The starting design is a 68-residue helical minibinder that rests its first and third helices against a nuclease from Rhodospirillaceae.

Target: MGQFISIFAVLILLTNSAQAAELTGTVTHVRDGDTIEVEGIAVRLQGVSAPEKGRPLYDEGKAFMVQLVAGRFVRCELNGERSHDRVIGVCFLDHLDIGGEVIKAGLALDCPRFSGGRYTNLETPAAHKAIKLPPYCIPRN

Starting design: NKEEIQKLIQEIAIARQKLVDDDTPENEKEFLKLLAKGFKVAIESGSKELLRVVLAFGKKYEKKFVLQ

Backbone model:
């Protein structure tokens, strides 16, 4: 009786340890161009640097993300980190990486320290001119 | 049809976006009107997607109401 329960608990722990955390659901709010709420849970898009409020392209980036994902079903692969009330991850609308889409639209930059260069080839010259990359996005040597 | 359902989903989501960003009685009334329409259309059409959307947004609203 107790031995059977212990074997089951060990199997559950092993399966959980093998999985990246996944969050799926309806996008219920867009906070800005790199932060969305999925079923009320705030997700910071990993490796995406969108302008802060009051900077050029902030409103455009937020509006783009609203049009792209608001009310739609997304799947987020969470990296296990938290920042204040936000989990951190890469989110997909079907097969589309939505962080990649906002960068391709010229409304955000790749943040290589946290993306590992995932979005570098999607960046636009206009975004580089208009958006200041924060120093924390620069990889350490 | 599917296109009309997707348009209604977008309208509900944008109305919620507007309400969270600017909490006025007018924005709340518009959101609740669209949410109620969404529920009615979900029942009539059998759309599981629209029903899921309405329940997701309705859960957020119920939480706000409970906290009053």
């Amino acid at each position: 009786m107790g031995q059977f329960i212990s074997i089951f608990a060990v199997l559950i722990l092993l399966t959980n340890s093998a999985q990246a955390a996944e969050l799926t659901g309806t996008v219920t709010h867009v906070r800005d161009g790199d932060t969305i709420e999925v079923e009320g849970i705030a997700v910071r898009l990993q490796g995406v640097s969108a302008p802060e409020k009051g900077r050029p392209l902030y409103d455009e980036g937020k509006a783009f993300m609203v049009q792209l994902v608001a009310g739609r079903f997304v799947r987020c692969e969470l990296n296990g980190e938290r920042s204040h009330d936000r989990v951190i991850g890469v989110c997909f609308l079907d097969h589309l990486d939505i962080g990649g889409e906002v960068i391709k639209a010229g409304l955000a930059l790749d943040c290589p320290r946290f993306s590992g260069g995932r979005y570098t080839n999607l960046e636009t010259p206009a975004a580089h001119k208009a958006i200041k990359l924060p120093p924390y996005c620069i990889p350490r040597n | 049809n599917k296109e009309e359902i997707q348009k209604l989903i977008q309208e509900i989501a944008i109305a919620r976006q507007k309400l969270v960003d600017d909490d006025t009685p007018e924005n709340e009334k518009e959101f609740l009107k669209l949410l109620a329409k969404g529920f009615k259309v979900a029942i009539e059409s059998g759309s599981k997607e629209l029903l899921r959307v309405v329940l997701a947004f309705g859960k957020k609203y119920e939480k706000k109401f409970v906290l009053q």

On binder helix 1, I9 and A13 meet target G71 and A70, Q17 and V20 lie against target H29, and D21 pairs with target K62. On helix 3, R52, A56 and F57 cover target F73, T26 and T28. All structures and changes in binding here come from computation, not measurement. Each mutant is compared with the parent, the best design so far.

## Mutant 1

Q: Do Q10→A, R16→Y, Q17→N and A36→E together make the binder bind better?

A: No, predicted binding is worse. The shorter N17 hydrogen-bonds to the backbone of target T28 and V30, but loses glutamine's hydrogen bond to H29 and its packing on V30 and V66. That may be the cost, though the edits are not separated. Binder positions 10, 16 and 36 make little contact either way.

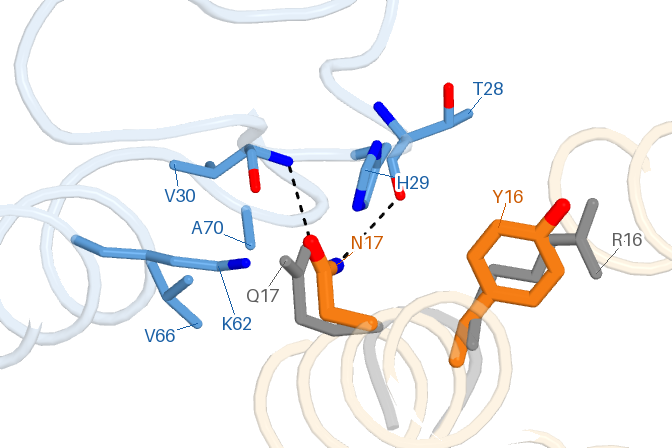
Q17→N and R16→Y near target T28, H29 and V30, with old side chains gray, new ones orange and target residues blue. Only one of the repeated predictions is pictured each time, with dashes for its possible hydrogen bonds; the text goes by what most predictions agree on, which may be fewer bonds.

## Mutant 2

Q: Is I9→H positive, negative or null for affinity?

A: Negative, the prediction says. I9 in helix 1 lies against target G71, and with histidine no reliable pose emerges. Glycine leaves the backbone exposed, and a nonpolar branch probably covers it better than a polar ring.

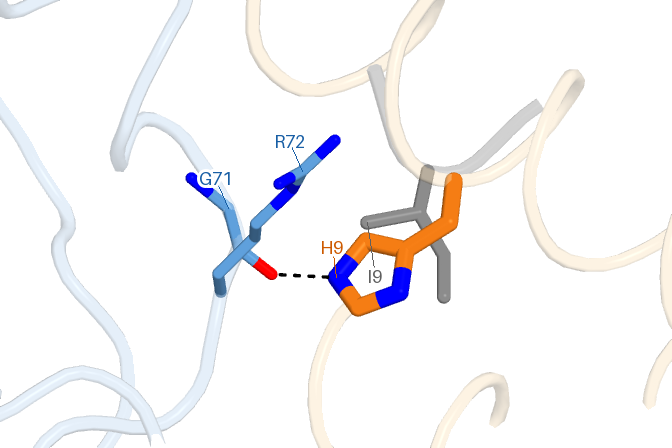
I9→H beside target G71 and R72.

## Mutant 3

Q: Does Q17→L leave binding unchanged?

A: No, predicted binding falls sharply, and the binder's placement becomes uncertain. Q17 hydrogen-bonds to target H29 and the V30 backbone. Leucine is similar in size but can form neither bond, which likely explains the drop.

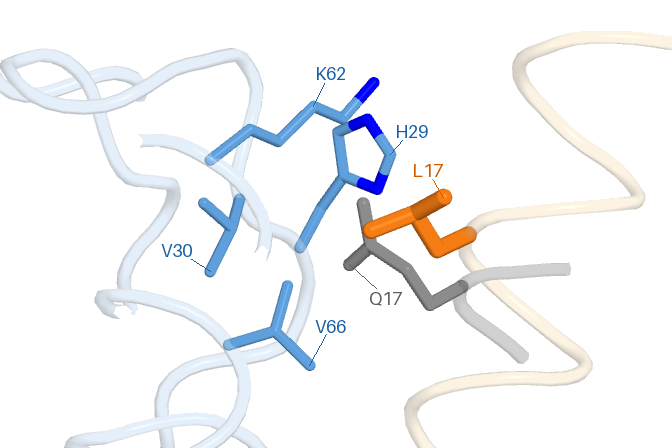
Q17→L among target H29, V30 and V66.

## Mutant 4

Q: Will Q17→M let the binder engage the target more strongly?

A: No, it is expected to engage far less strongly, with no dependable pose. Methionine has glutamine's reach and flexibility but lacks its amide, so filling the space by target H29 seems insufficient.

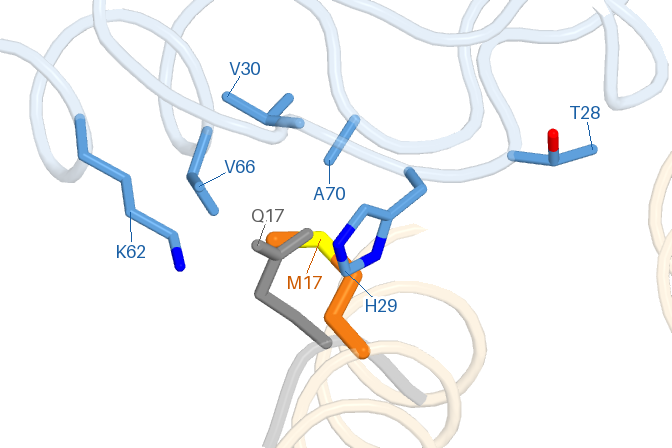
Q17→M near target H29, V30 and V66.

## Mutant 5

Q: Does F57→Y improve binding?

A: No, modelled binding stays about the same, so F57 remains. This helix 3 ring keeps its packing on target T28 and trades packing on G71 for hydrogen bonds to the V27 and G71 backbone. Those bonds may only repay the cost of taking a hydroxyl out of water.

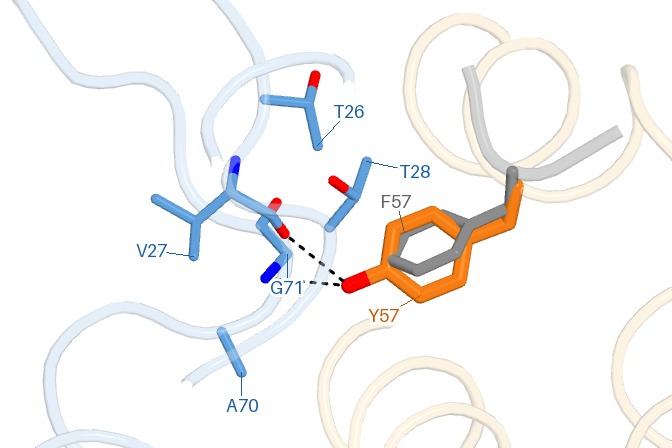
F57→Y beside target V27, T28 and G71.

## Mutant 6

Q: How does Q10→F rate for affinity: positive, negative or null?

A: Positive, by prediction, and this mutant becomes the parent. Q10 in helix 1 only grazes target V66, Q67 and A70, whereas phenylalanine settles against Q67. The broad ring plausibly buries more surface on this target helix.

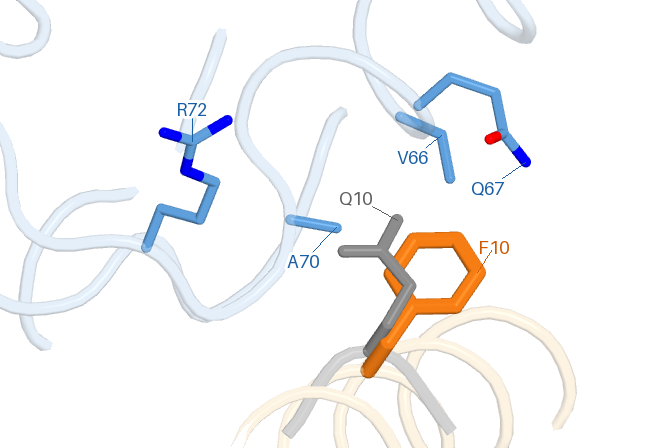
Q10→F near target V66, Q67 and A70.

## Mutant 7

Q: Is binding the same after R16→S?

A: No, computed binding goes up, and S16 joins F10 in the parent. Both arginine and serine merely brush target T28 from helix 1, so the contacts do not explain the gain.

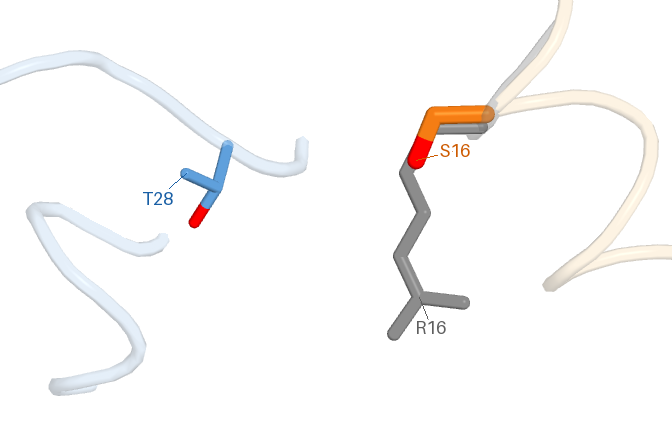
R16→S beside target T28.

## Mutant 8

Q: Will D21→L, R52→W, F57→L and K60→Q together strengthen engagement?

A: No, predicted engagement is far weaker, and no trustworthy pose is found. In the parent, D21 and K60 form salt bridges with target K62 and E37, R52 hydrogen-bonds to T26, and F57 covers T28. The edits remove those charges and reshape the helix 3 face at once, so none can be blamed alone.

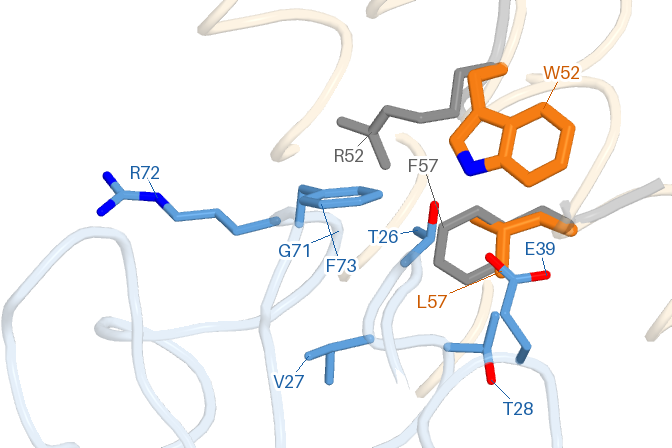
R52→W and F57→L near target T26, T28 and F73, with the mutant laid onto the parent's pose.

## Mutant 9

Q: Does D21→S make the binder bind better?

A: No, it is predicted to bind far worse. Short, uncharged serine loses the salt bridge to target K62 and finds no lasting contact, and the pose shifts. The charge pair probably holds this end of helix 1 in place.

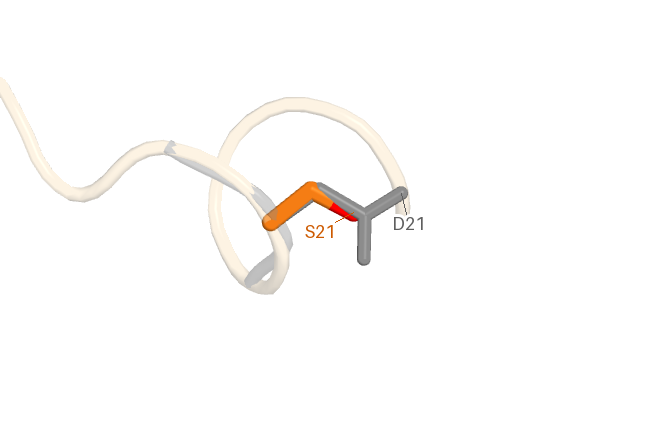
D21→S, with the parent laid onto the new pose and no target residue near enough to draw.

## Mutant 10

Q: Are I14→M, R52→K, A56→I and K60→Y together positive, negative or null?

A: Positive for predicted affinity, and all four carry forward. M14 in helix 1 packs against target V66, which isoleucine only skimmed. In helix 3, I56 reaches target E39 as well as T26, while Y60 lies on T28 and G40 and replaces the salt bridge to E37 with a hydrogen bond. K52 gives up arginine's bond to T26 and most contact with F73. Elsewhere, binder D21 regains a hydrogen bond to target H29. Broader packing may explain the gain, but no single edit can be credited.

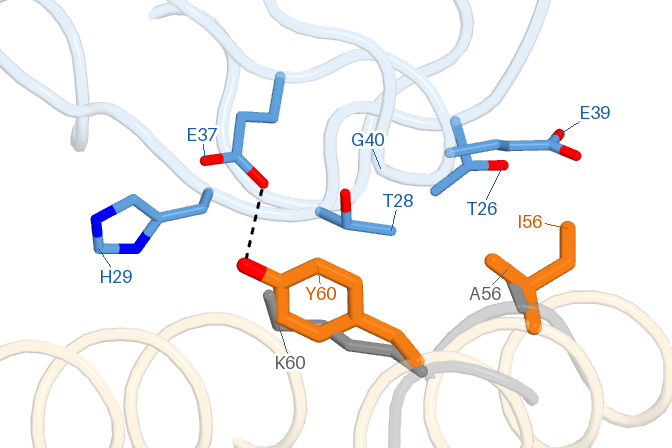
K60→Y and A56→I against target T26, T28, E37, E39 and G40.

## Mutant 11

Q: Does K64→F leave binding as it is?

A: No, modelled binding drops steeply. K64 in helix 3 only grazes target E37, and phenylalanine makes no stable contact. Losing a positive charge near that acid may matter, but the contacts hardly account for so large a fall.

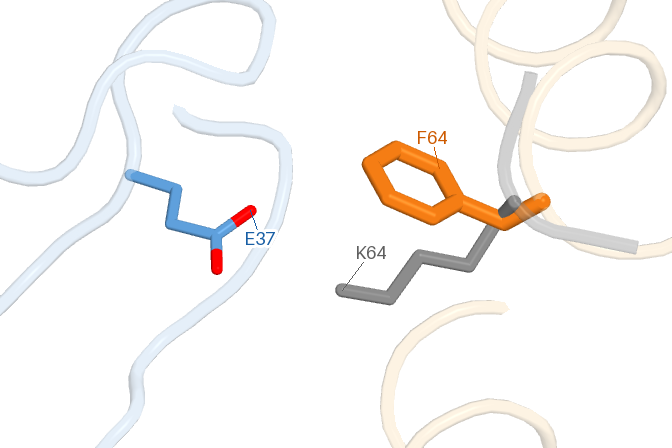
K64→F near target E37.

## Mutant 12

Q: Will Q17→W give a stronger hold on the target?

A: No, the expected hold is far weaker, and the pose is unresolved. Tryptophan's bulky ring probably cannot reproduce the amide's bonds to target H29 and the V30 backbone.

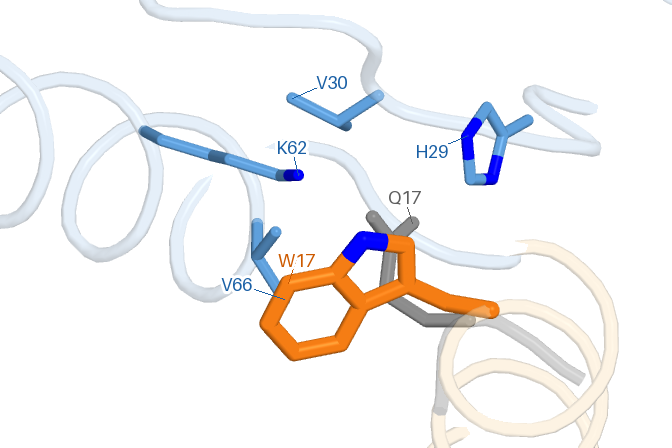
Q17→W among target H29, V30, K62 and V66.

## Mutant 13

Q: Do F10→Y, V20→A, F57→Y and Y60→L together improve binding?

A: No, computed binding is far worse. Y10 loosens from target Q67, L60 keeps T28 but loses G40 and E37, and Y57 bonds to the V27 backbone but leaves G71. A20 still touches target H29, though binder Q17 stops packing there. F57→Y alone was about neutral in an earlier parent, which hints that the other edits or their combination are responsible.

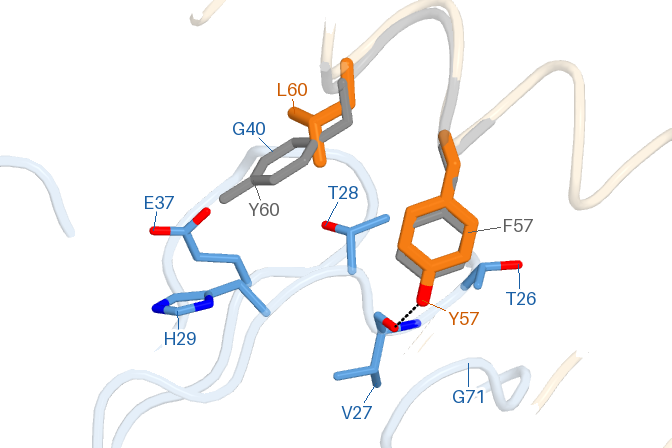
F57→Y and Y60→L near target V27, T28, E37 and G40.

## Mutant 14

Q: Is Q17→I positive, negative or null for affinity?

A: Strongly negative, as modelled. Isoleucine packs on target H29 and V66, but glutamine's hydrogen bonds are gone, as is binder D21's bond to H29. Packing alone apparently cannot replace this polar network.

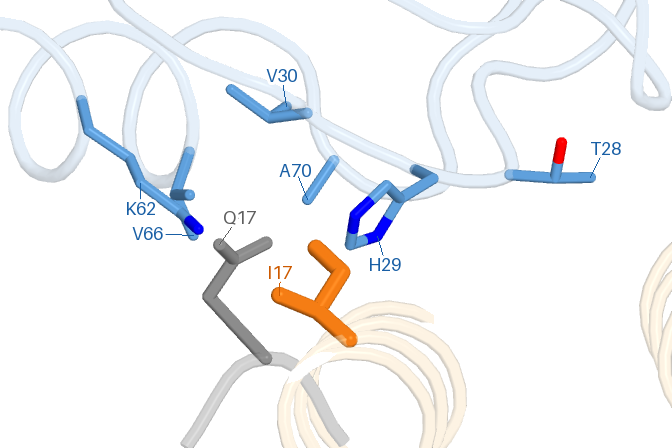
Q17→I beside target H29, V30 and V66.

## Mutant 15

Q: Does Y60→D leave binding unchanged?

A: Yes, predicted binding is about the same, and Y60 stays. Aspartate still touches target T28 but puts a negative charge near E37, and binder Q17 loses its packing on H29. Binder K64 now forms a salt bridge with E37, perhaps compensating. The tyrosine ring therefore seems dispensable.

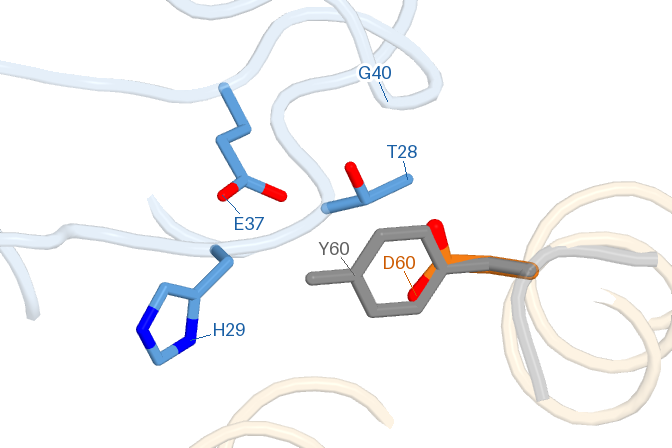
Y60→D near target T28, E37 and G40.

## Mutant 16

Q: Will Q17→M let the present parent engage more strongly?

A: No, far less strongly by prediction, again without a credible pose. The edits gathered since mutant 4 do not appear to make up for the lost bonds to target H29 and V30.

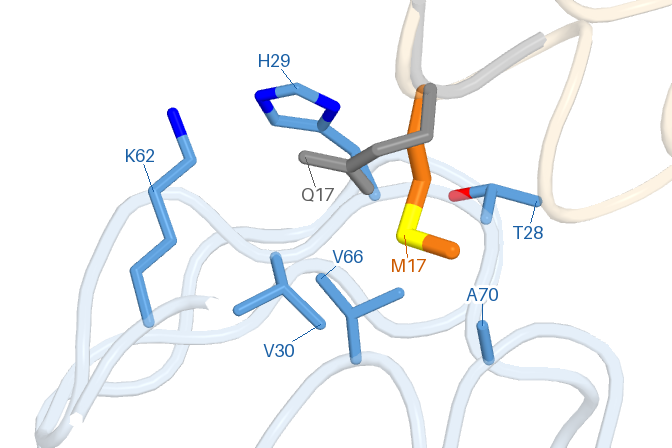
Q17→M near target H29, V30 and V66, with the mutant laid onto the parent's pose.

## Mutant 17

Q: Does V20→N make the binder bind better?

A: No, modelled binding is worse. Asparagine still touches target H29, but binder Q17 loses its packing on that ring and D21 its hydrogen bond to it. Valine may help seat the histidine for both neighbours, since Q17 also lost this packing in the mutant carrying A20.

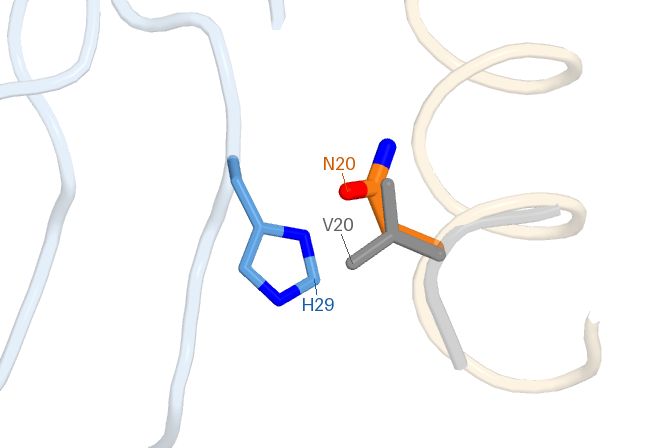
V20→N beside target H29.

## What the target wants

The best design is mutant 10, which carries Q10→F, I14→M, R16→S, R52→K, A56→I and K60→Y. It is predicted to bind far better than the start, with a confidently modelled interface.

Final design: NKEEIQKLIFEIAMASQKLVDDDTPENEKEFLKLLAKGFKVAIESGSKELLKVVLIFGKYYEKKFVLQ

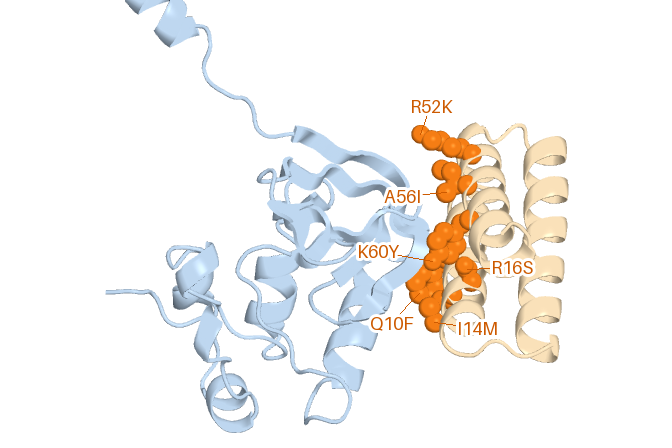
The final complex, with the target pale blue, the binder pale orange and side chains that differ from the start as orange spheres.

The predictions favor a polar centre around target H29. Binder position 17 needs glutamine, bonding to H29 and the V30 backbone, supported by valine at 20 and by aspartate at 21 facing target K62.

Around that centre they favor nonpolar packing: binder I9 on target G71, F10 on Q67, and F57 or its tyrosine counterpart on T28. Binder M14 on target V66 and I56 on T26 and E39 fit this picture, though they were tested only in a group. Binder position 60 accepts tyrosine or aspartate, serine is preferred to arginine at 16, and lysine is worth keeping at 64, near target E37.

They argue against hydrophobic replacements at binder position 17, losing the charge at 21, histidine at 9, asparagine at 20 and phenylalanine at 64.